User: The target is chloroplastic FKBP13, a peptidyl-prolyl isomerase from Arabidopsis thaliana.

Target sequence: ETTSCEFSVSPSGLAFCDKVVGYGPEAVKGQLIKAHYVGKLENGKVFDSSYNRGKPLTFRIGVGEVIKGWDQGILGSDGIPPMLTGGKRTLRIPPELAYGDRGAGCKGGSCLIPPASVLLFDIEYIGKA

Starting antibody Fv, each chain numbered sequentially: VH: QVQLVQSGAEVKKPGASVKVSCKGSGYDFEAYFIHWVRQAPGQRLEWIGEILVYLGIAKYNQKFKGRVTLTVDISASTAYMELSSLRSEDTAVYYCARVLILSNNNFHIWGQGTLVTVSS VL: DVVMTQSPLSLPVTPGEPASISCRSSQSLSYSGGLTYLNWYLQKPGQSPQLLIYGASNRASGVPDRFSGSGSGTDFTLKISRVEAEDVGVYYCMQATKYPTTFGQGTKVEIK

Backbone model:
């Protein structure tokens, strides 16, 4: 049941693997869009999931409402085609396109996302909101 | 419509505590951090801390040395900032702002601000 | 803490003229790998701050193209190509590269 994902690595270090290529329109910068996701650390620990909340995340793409790796990984960038509506893509996001040396969700010496974390996201692009 | 609506102005004496509320509406409250920022009269903006709503995990500016507590009530879609042992230099407008958990601290949406006045 | 220093602190302008505001950080805001968490905000009289520029050079949604940001490392600039009356207020730079998040002193732009 483990799905092997052969990542295509772009010049930025952002990598992707399409499990389902969508058939609908691509995202357009500035659109309000919906996506489901599971976010994991490289060791497989899930730090967030829209599925656990029972609804997709709604956000404006390409305007810094999400980490750089999401903006680039969904809209497309050098070496990464845009996602199409209905697509399912795993992104492997280096820390410089995520939370860098700062990390996220920190309390004391422990962080939900540790400094310098590589992140894996399983993204289902639902479409325009 | 996405909104953050804060509680009304407060007047407090030195040594007291204040608790400012920030109610979110029109969006998925659990998907966000709530940040708190204050601005004393004529002064720069000052970051107080952040709280990850769905886990209740807070991080604070050490300047406040345990005087600040950030909490959330998810069922009420409301975040709270409590500042204790108030001093006159805590007189300021206190703002909340939301930042998507998947974001890099780009404060797109702010509350309207809450004036807290500390005077004897 | 990273200290953010703005210059000038007061900037009276004539409508239609350009304006330029400098922001210098006490430490480099470059993460190895290219991230720069440097934002510019405008606080109009009586209002909450509003985001103008994120990531040093990217305009936020709805911000007119007369606003532009540039810079890297420790030196950053906000430019307004032609100031309009609605641009009055206090401009702040902010860094979020390192905890705690810190702001510059503000630059008050006003019509003379």
């Amino acid at each position: 049941e483990t799905t092997s994902c052969e990542f295509s690595v772009s010049p930025s270090g952002l990598a992707f693997c399409d499990k389902v290529v969508g058939y609908g329109p691509e995202a357009v910068k500035g659109q309000l869009i919906k996506a489901h996701y599971v976010g994991k650390l490289e060791n497989g620990k899930v730090f967030d999931s829209s599925y656990n909340r029972g609804k997709p995340l709604t956000f404006r793409i390409g305007v810094g409402e999400v980490i750089k790796g999401w903006d680039q990984g969904i809209l497309g960038s050098d070496g990464i085609p845009p996602m199409l509506t209905g697509g399912k893509r795993t992104l492997r996001i280096p820390p410089e396109l995520a939370y860098g040396d700062r990390g996220a969700g920190c309390k004391g010496g422990s962080c939900l996302i540790p400094p310098a974390s590589v992140l894996l996201f399983d993204i289902e692009y639902i479409g325009k909101a | 419509q996405v909104q953050l609506v804060q509680s009304g102005a407060e007047v407090k004496k030195p040594g007291a505590s204040v608790k400012v509320s920030c109610k979110g509406s029109g969006y998925d409250f659990e998907a966000y951090f709530i940040h708190w920022v204050r601005q004393a009269p004529g002064q720069r903006l000052e970051w107080i801390g952040e709280i990850l709503v769905y886990l209740g995990i807070a991080k604070y500016n050490q300047k406040f040395k345990g005087r600040v507590t950030l909490t959330v009530d998810i069922s009420a879609s409301t975040a709270y900032m409590e500042l204790s042992s108030l001093r006159s230099e805590d007189t300021a407008v206190y703002y909340c702002a939301r930042v998507l958990i998947l974001s890099n601290n780009n404060f797109h949406i702010w509350g309207q601000g809450t004036l807290v006045t500390v005077s004897s | 803490d990273v200290v953010m220093t703005q210059s000038p602190l007061s900037l009276p302008v004539t409508p239609g003229e350009p304006a330029s505001i400098s922001c210098r950080s006490s430490q480099s805001l470059s993460y190895s790998g290219g991230l720069t968490y440097l934002n510019w905000y405008l606080q109009k009289p009586g209002q909450s701050p509003q985001l103008l520029i994120y990531g040093a050079s990217n305009r936020a949604s709805g911000v007119p193209d007369r606003f532009s940001g540039s810079g890297s490392g420790t030196d950053f600039t906000l430019k307004i190509s032609r100031v309009e009356a609605e641009d009055v207020g206090v401009y702040y730079c902010m860094q979020a590269t390192k905890y705690p998040t810190t702001f510059g002193q503000g630059t008050k732009v006003e019509i003379k």

Expert: All structures and binding effects here are predictions rather than measurements, and may be mistaken.

User: So if I introduce heavy F33->Q/A58->Y, does binding go down?

Expert: No, it is predicted to hold steady. Heavy Q33 gives up the phenylalanine's contact with target G105, while heavy Y58 in CDR-H2 lies against target K107 and hydrogen-bonds to it. Gain and loss may cancel. The starting design remains the parent sequence.

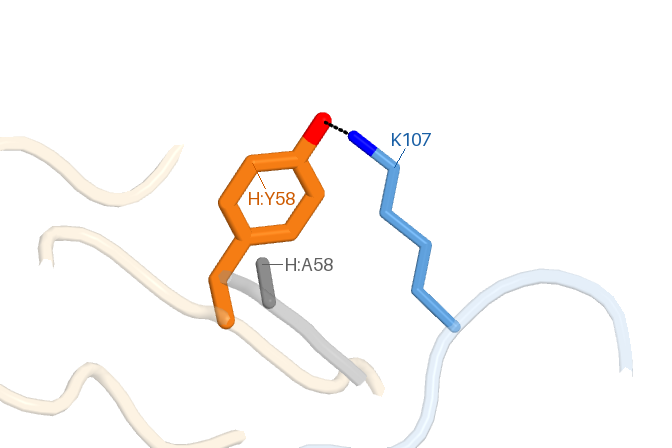
Heavy A58->Y beside target K107, with the old side chain gray, the new one orange and the target blue. The close-ups each come from a single predicted structure, whose polar contacts are dashed; the discussion ignores those that don't recur across predictions.

User: Say what heavy N104->P/light Y99->W does to the interaction.

Expert: Nothing notable; the modelled interaction holds. Proline lacks the amide that lets heavy N104 bond to the backbone of target A98, but light W99 keeps an aromatic ring against target R102. Neither change is kept.

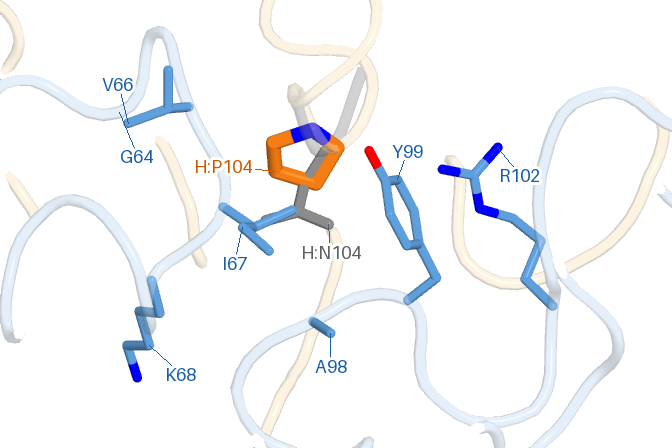
Heavy N104->P near target I67, A98 and R102.

User: Assess whether heavy F33->L/N106->R is likely to gain or lose affinity.

Expert: It is predicted to lose a great deal. In the parent sequence, heavy F33 touches target G105 and heavy N106 bonds to the backbone of target G64. The variant cannot be placed reliably on the target, so its contacts offer no explanation.

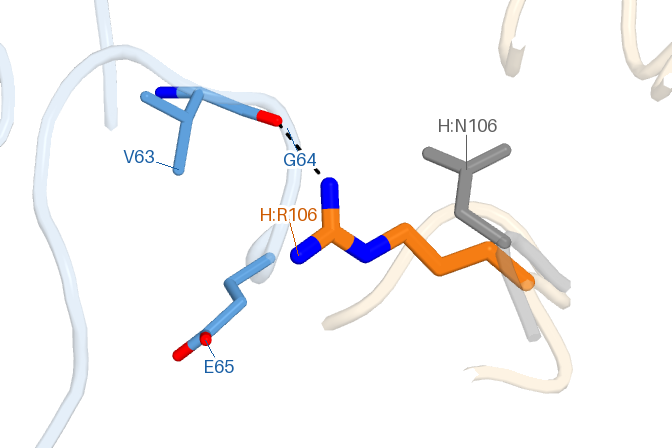
Heavy N106->R with target V63, G64 and E65.

User: If I introduce light A96->W, does binding go down?

Expert: No, predicted binding goes up. This CDR-L3 position keeps its backbone hydrogen bond to target R102 and adds an indole against the arginine. Light Y37 also settles against that residue, so aromatic enclosure plausibly explains the gain. This becomes the parent sequence.

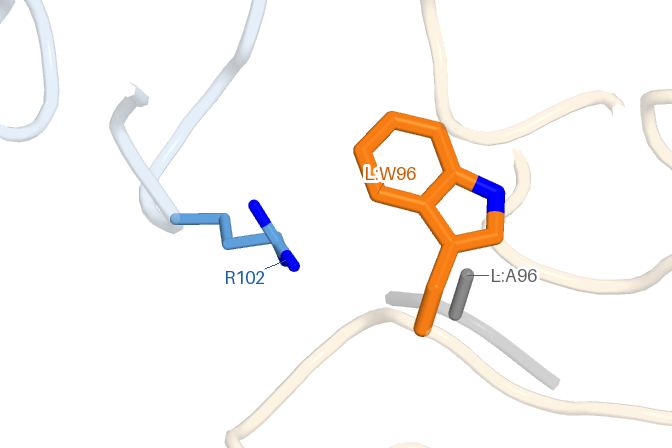
Light A96->W beside target R102.

User: What does heavy Y54->I/light L35->D do to the interaction?

Expert: It loosens the predicted interaction sharply. Heavy I54 loses the tyrosine's hydrogen bonds to target F47 and D48. Light D35, in CDR-L1, trades contact with target E96 for a salt bridge to target K68, which apparently cannot compensate. Either change could be responsible.

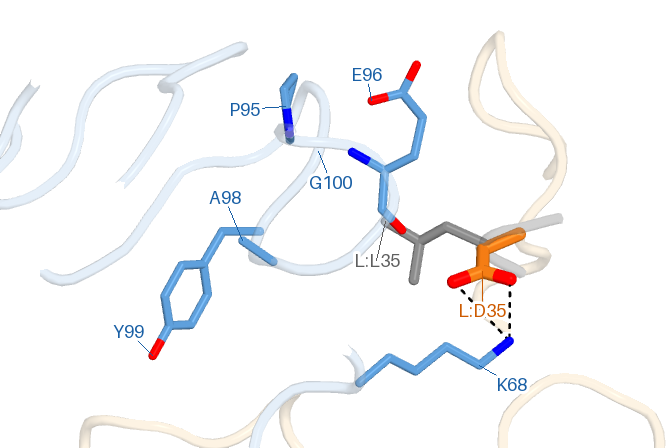
Light L35->D near target K68 and E96.

User: Is heavy S103->N/light Y99->W likely to gain or lose affinity?

Expert: Likely neither; computed affinity holds. Heavy N103 retains the serine's bond to the backbone of target E65 and adds one to target G64. Light W99 loses a hydrogen bond to target R102 but still rests against it. The parent sequence stays.

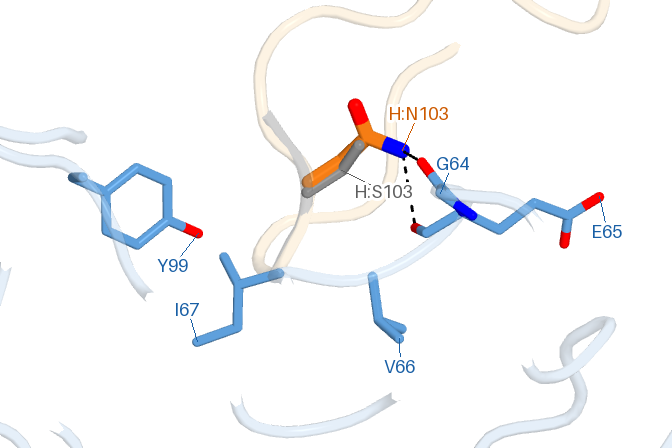
Heavy S103->N with target G64, E65 and Y99.

User: So if I introduce heavy S103->D/light W96->A, does binding go down?

Expert: Yes, it is predicted to drop. Light A96 removes the ring from target R102, undoing the earlier gain. Heavy D103 loses hydrogen bonds to target E65 and Y99 and sets one acid beside another, though this trial does not isolate its cost.

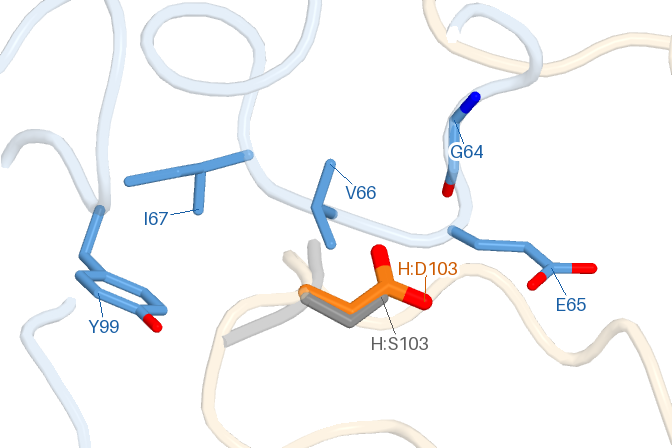
Heavy S103->D with target E65 and Y99.

User: Say what heavy Y54->N/I101->R does to the interaction.

Expert: Very little, by prediction. Heavy N54 lets go of target F47 and D48, while heavy R101 in CDR-H3 picks up both, bonding to the first's backbone and forming a salt bridge with the second. The arginine may stand in for the tyrosine. The pair is not carried forward.

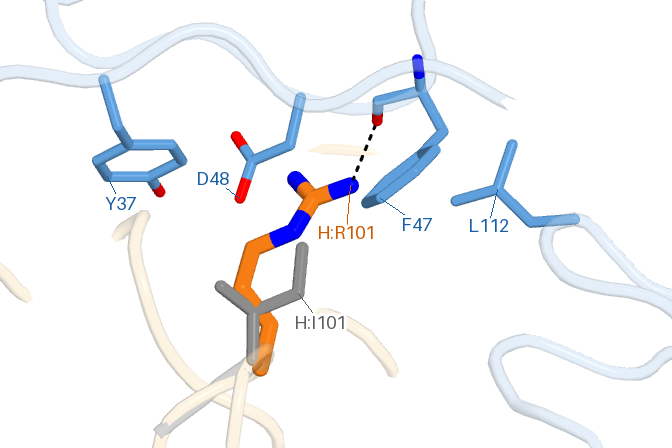
Heavy I101->R near target F47 and D48.

User: Assess whether heavy A58->W/light Y54->Q gains or loses affinity.

Expert: It is expected to gain slightly. Heavy W58 lies against target K107, which alanine hardly reaches. In the framework, light Q54 gives up the tyrosine's close fit with target V63 and G64. The new lysine contact may outweigh that loss, and both changes enter the parent sequence.

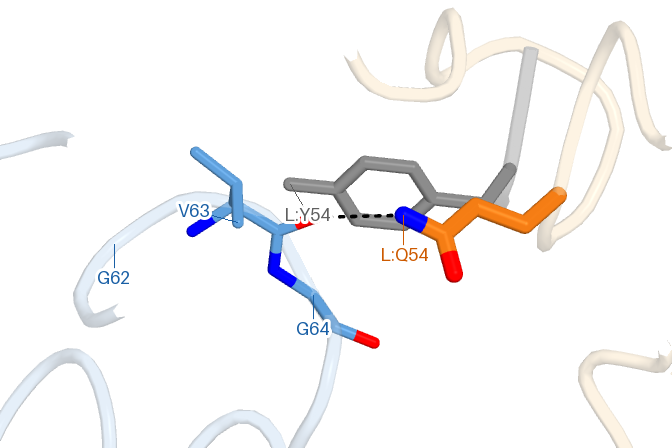
Light Y54->Q beside target G62, V63 and G64.

User: If I introduce light L35->W, does binding go down?

Expert: Yes, predicted binding drops steeply. The leucine sits against target E96 and Y99; tryptophan instead leans on target K68, with a backbone bond to target E96. Light Y31 also loses contact with target P95, suggesting that the bulk disturbs how CDR-L1 sits.

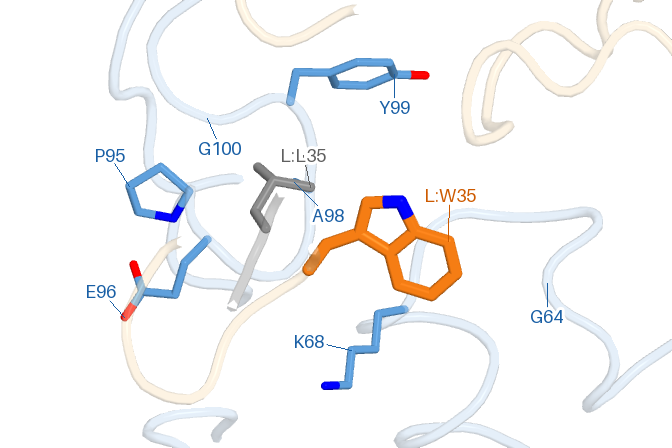
Light L35->W among target K68, E96 and Y99.

User: Say what light W96->E does to the interaction.

Expert: It greatly loosens the modelled interaction. The backbone bond to target R102 survives, but glutamate forms no salt bridge with it, and both the indole's contact and that of light Y37 disappear. This position seems to need a broad ring more than an opposite charge.

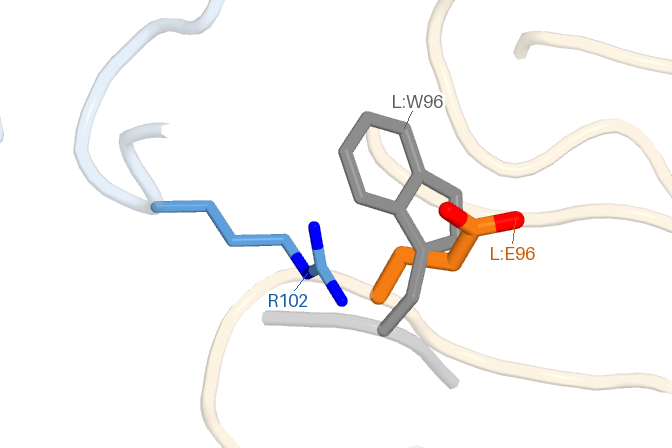
Light W96->E beside target R102.

User: Is light Y31->K/L35->M likely to gain or lose affinity?

Expert: A large loss is predicted. Light Y31 spreads across target P95, E96, G100 and D101, whereas lysine only grazes the last. Light M35 preserves the leucine's contacts, so the missing ring is the likelier cause, although neither change is tried alone.

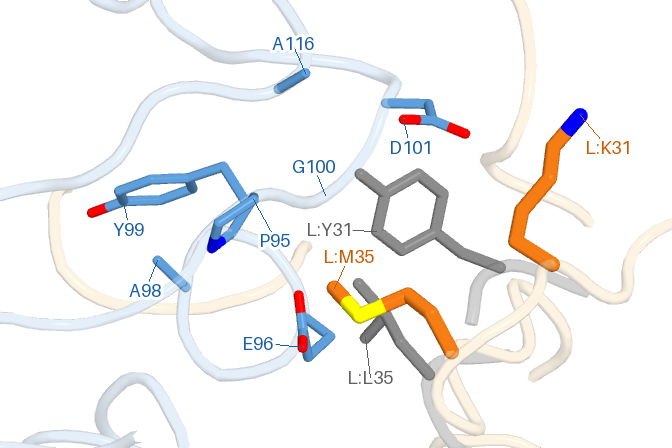
Light Y31->K/L35->M near target P95, E96, Y99 and D101.

User: So if I introduce heavy L52->K/I101->L, does binding go down?

Expert: Yes, computed binding falls a long way. Heavy L52 scarcely reaches target L112; lysine contacts it and forms a salt bridge with target D48. Heavy L101 keeps the backbone bond to target Y99 and also meets target D48. Heavy W58 loses target K107, but overall the contacts explain this drop poorly.

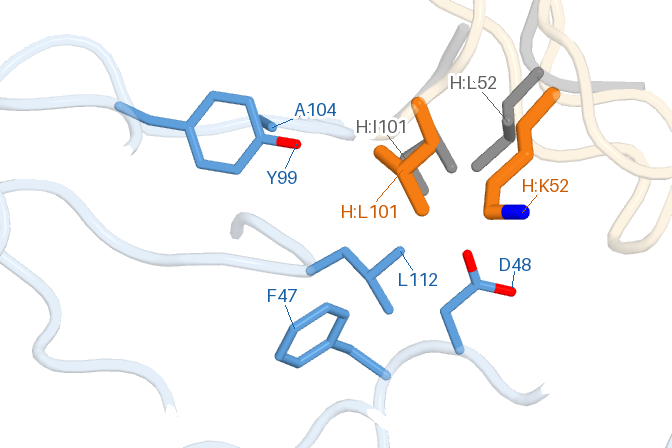
Heavy L52->K/I101->L near target D48, Y99 and L112.

User: What does light Y37->E do to the interaction?

Expert: It is predicted to loosen it severely. The tyrosine bonds to the backbone of target Y99, D101 and R102 and flanks the arginine. Glutamate makes no lasting contact, probably because it is shorter and its charge is unwelcome near target D101.

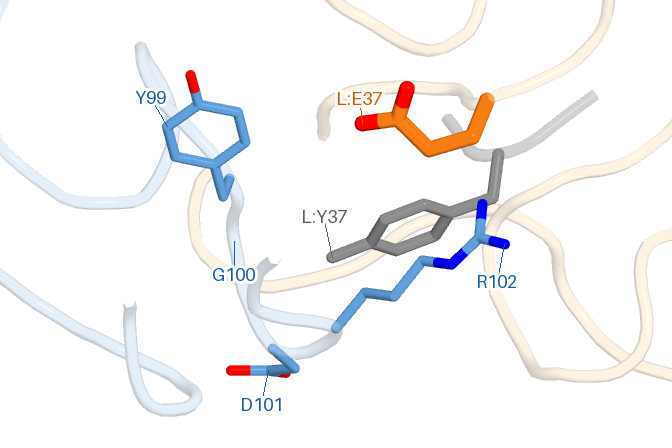
Light Y37->E with target Y99, D101 and R102.

User: Assess whether light Q54->Y/T97->R is likely to gain or lose affinity.

Expert: A slight gain is predicted. Restored light Y54 fits against target V63 and G64 and bonds to their backbone, where glutamine only brushes them. Light T97 hardly touches target R102, while arginine reaches target D101 for a salt bridge. Either could help, and both are kept.

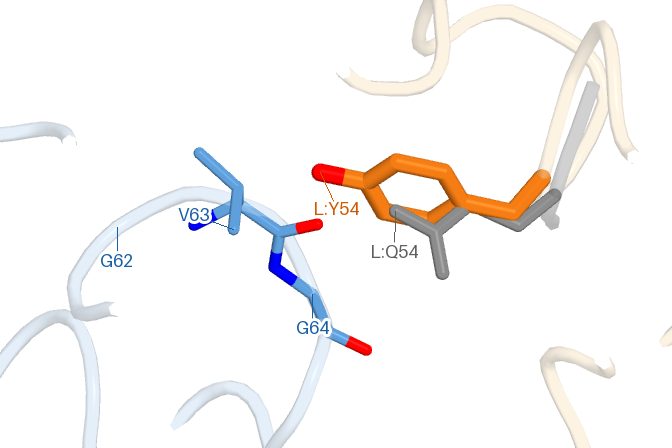
Light Q54->Y beside target G62, V63 and G64.

User: Which design comes out best overall?

Expert: The one just formed, whose predicted binding is far better than the start's, with a confidently modelled interface. It carries heavy A58->W/light A96->W/light T97->R.

Its sequence: VH: QVQLVQSGAEVKKPGASVKVSCKGSGYDFEAYFIHWVRQAPGQRLEWIGEILVYLGIWKYNQKFKGRVTLTVDISASTAYMELSSLRSEDTAVYYCARVLILSNNNFHIWGQGTLVTVSS VL: DVVMTQSPLSLPVTPGEPASISCRSSQSLSYSGGLTYLNWYLQKPGQSPQLLIYGASNRASGVPDRFSGSGSGTDFTLKISRVEAEDVGVYYCMQWRKYPTTFGQGTKVEIK

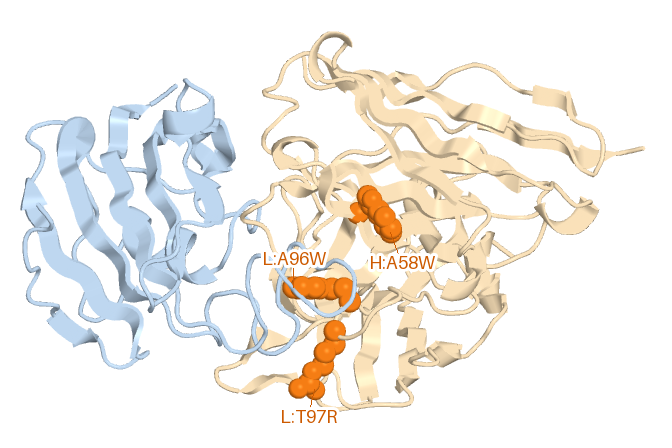
The whole final complex, with the target pale blue, the binder pale orange and side chains that differ from the start as orange spheres.

User: What does this target want from a binder?

Expert: The predictions favor aromatic side chains along the target loop from P95 to R102. Light W96 and light Y37 around target R102 have the clearest support, each from single changes. Light Y31 and a moderately sized hydrophobic residue like light L35 cover the nearby stretch. Paired changes give weaker support to heavy W58 on target K107, light R97 opposite target D101 and light Y54 on target V63 and G64.

In the models, CDR-H3 places heavy L102 against target Y37, W70 and F121, though no trial varies it. Polar heavy S103, N104 and N106 bond to the target's backbone.

The predictions argue against acids at light 37 and 96 and tryptophan at light 35, and less firmly against losing the ring at light 31. A new salt bridge alone is no reason to keep a change, since several variants gain one and still fare far worse.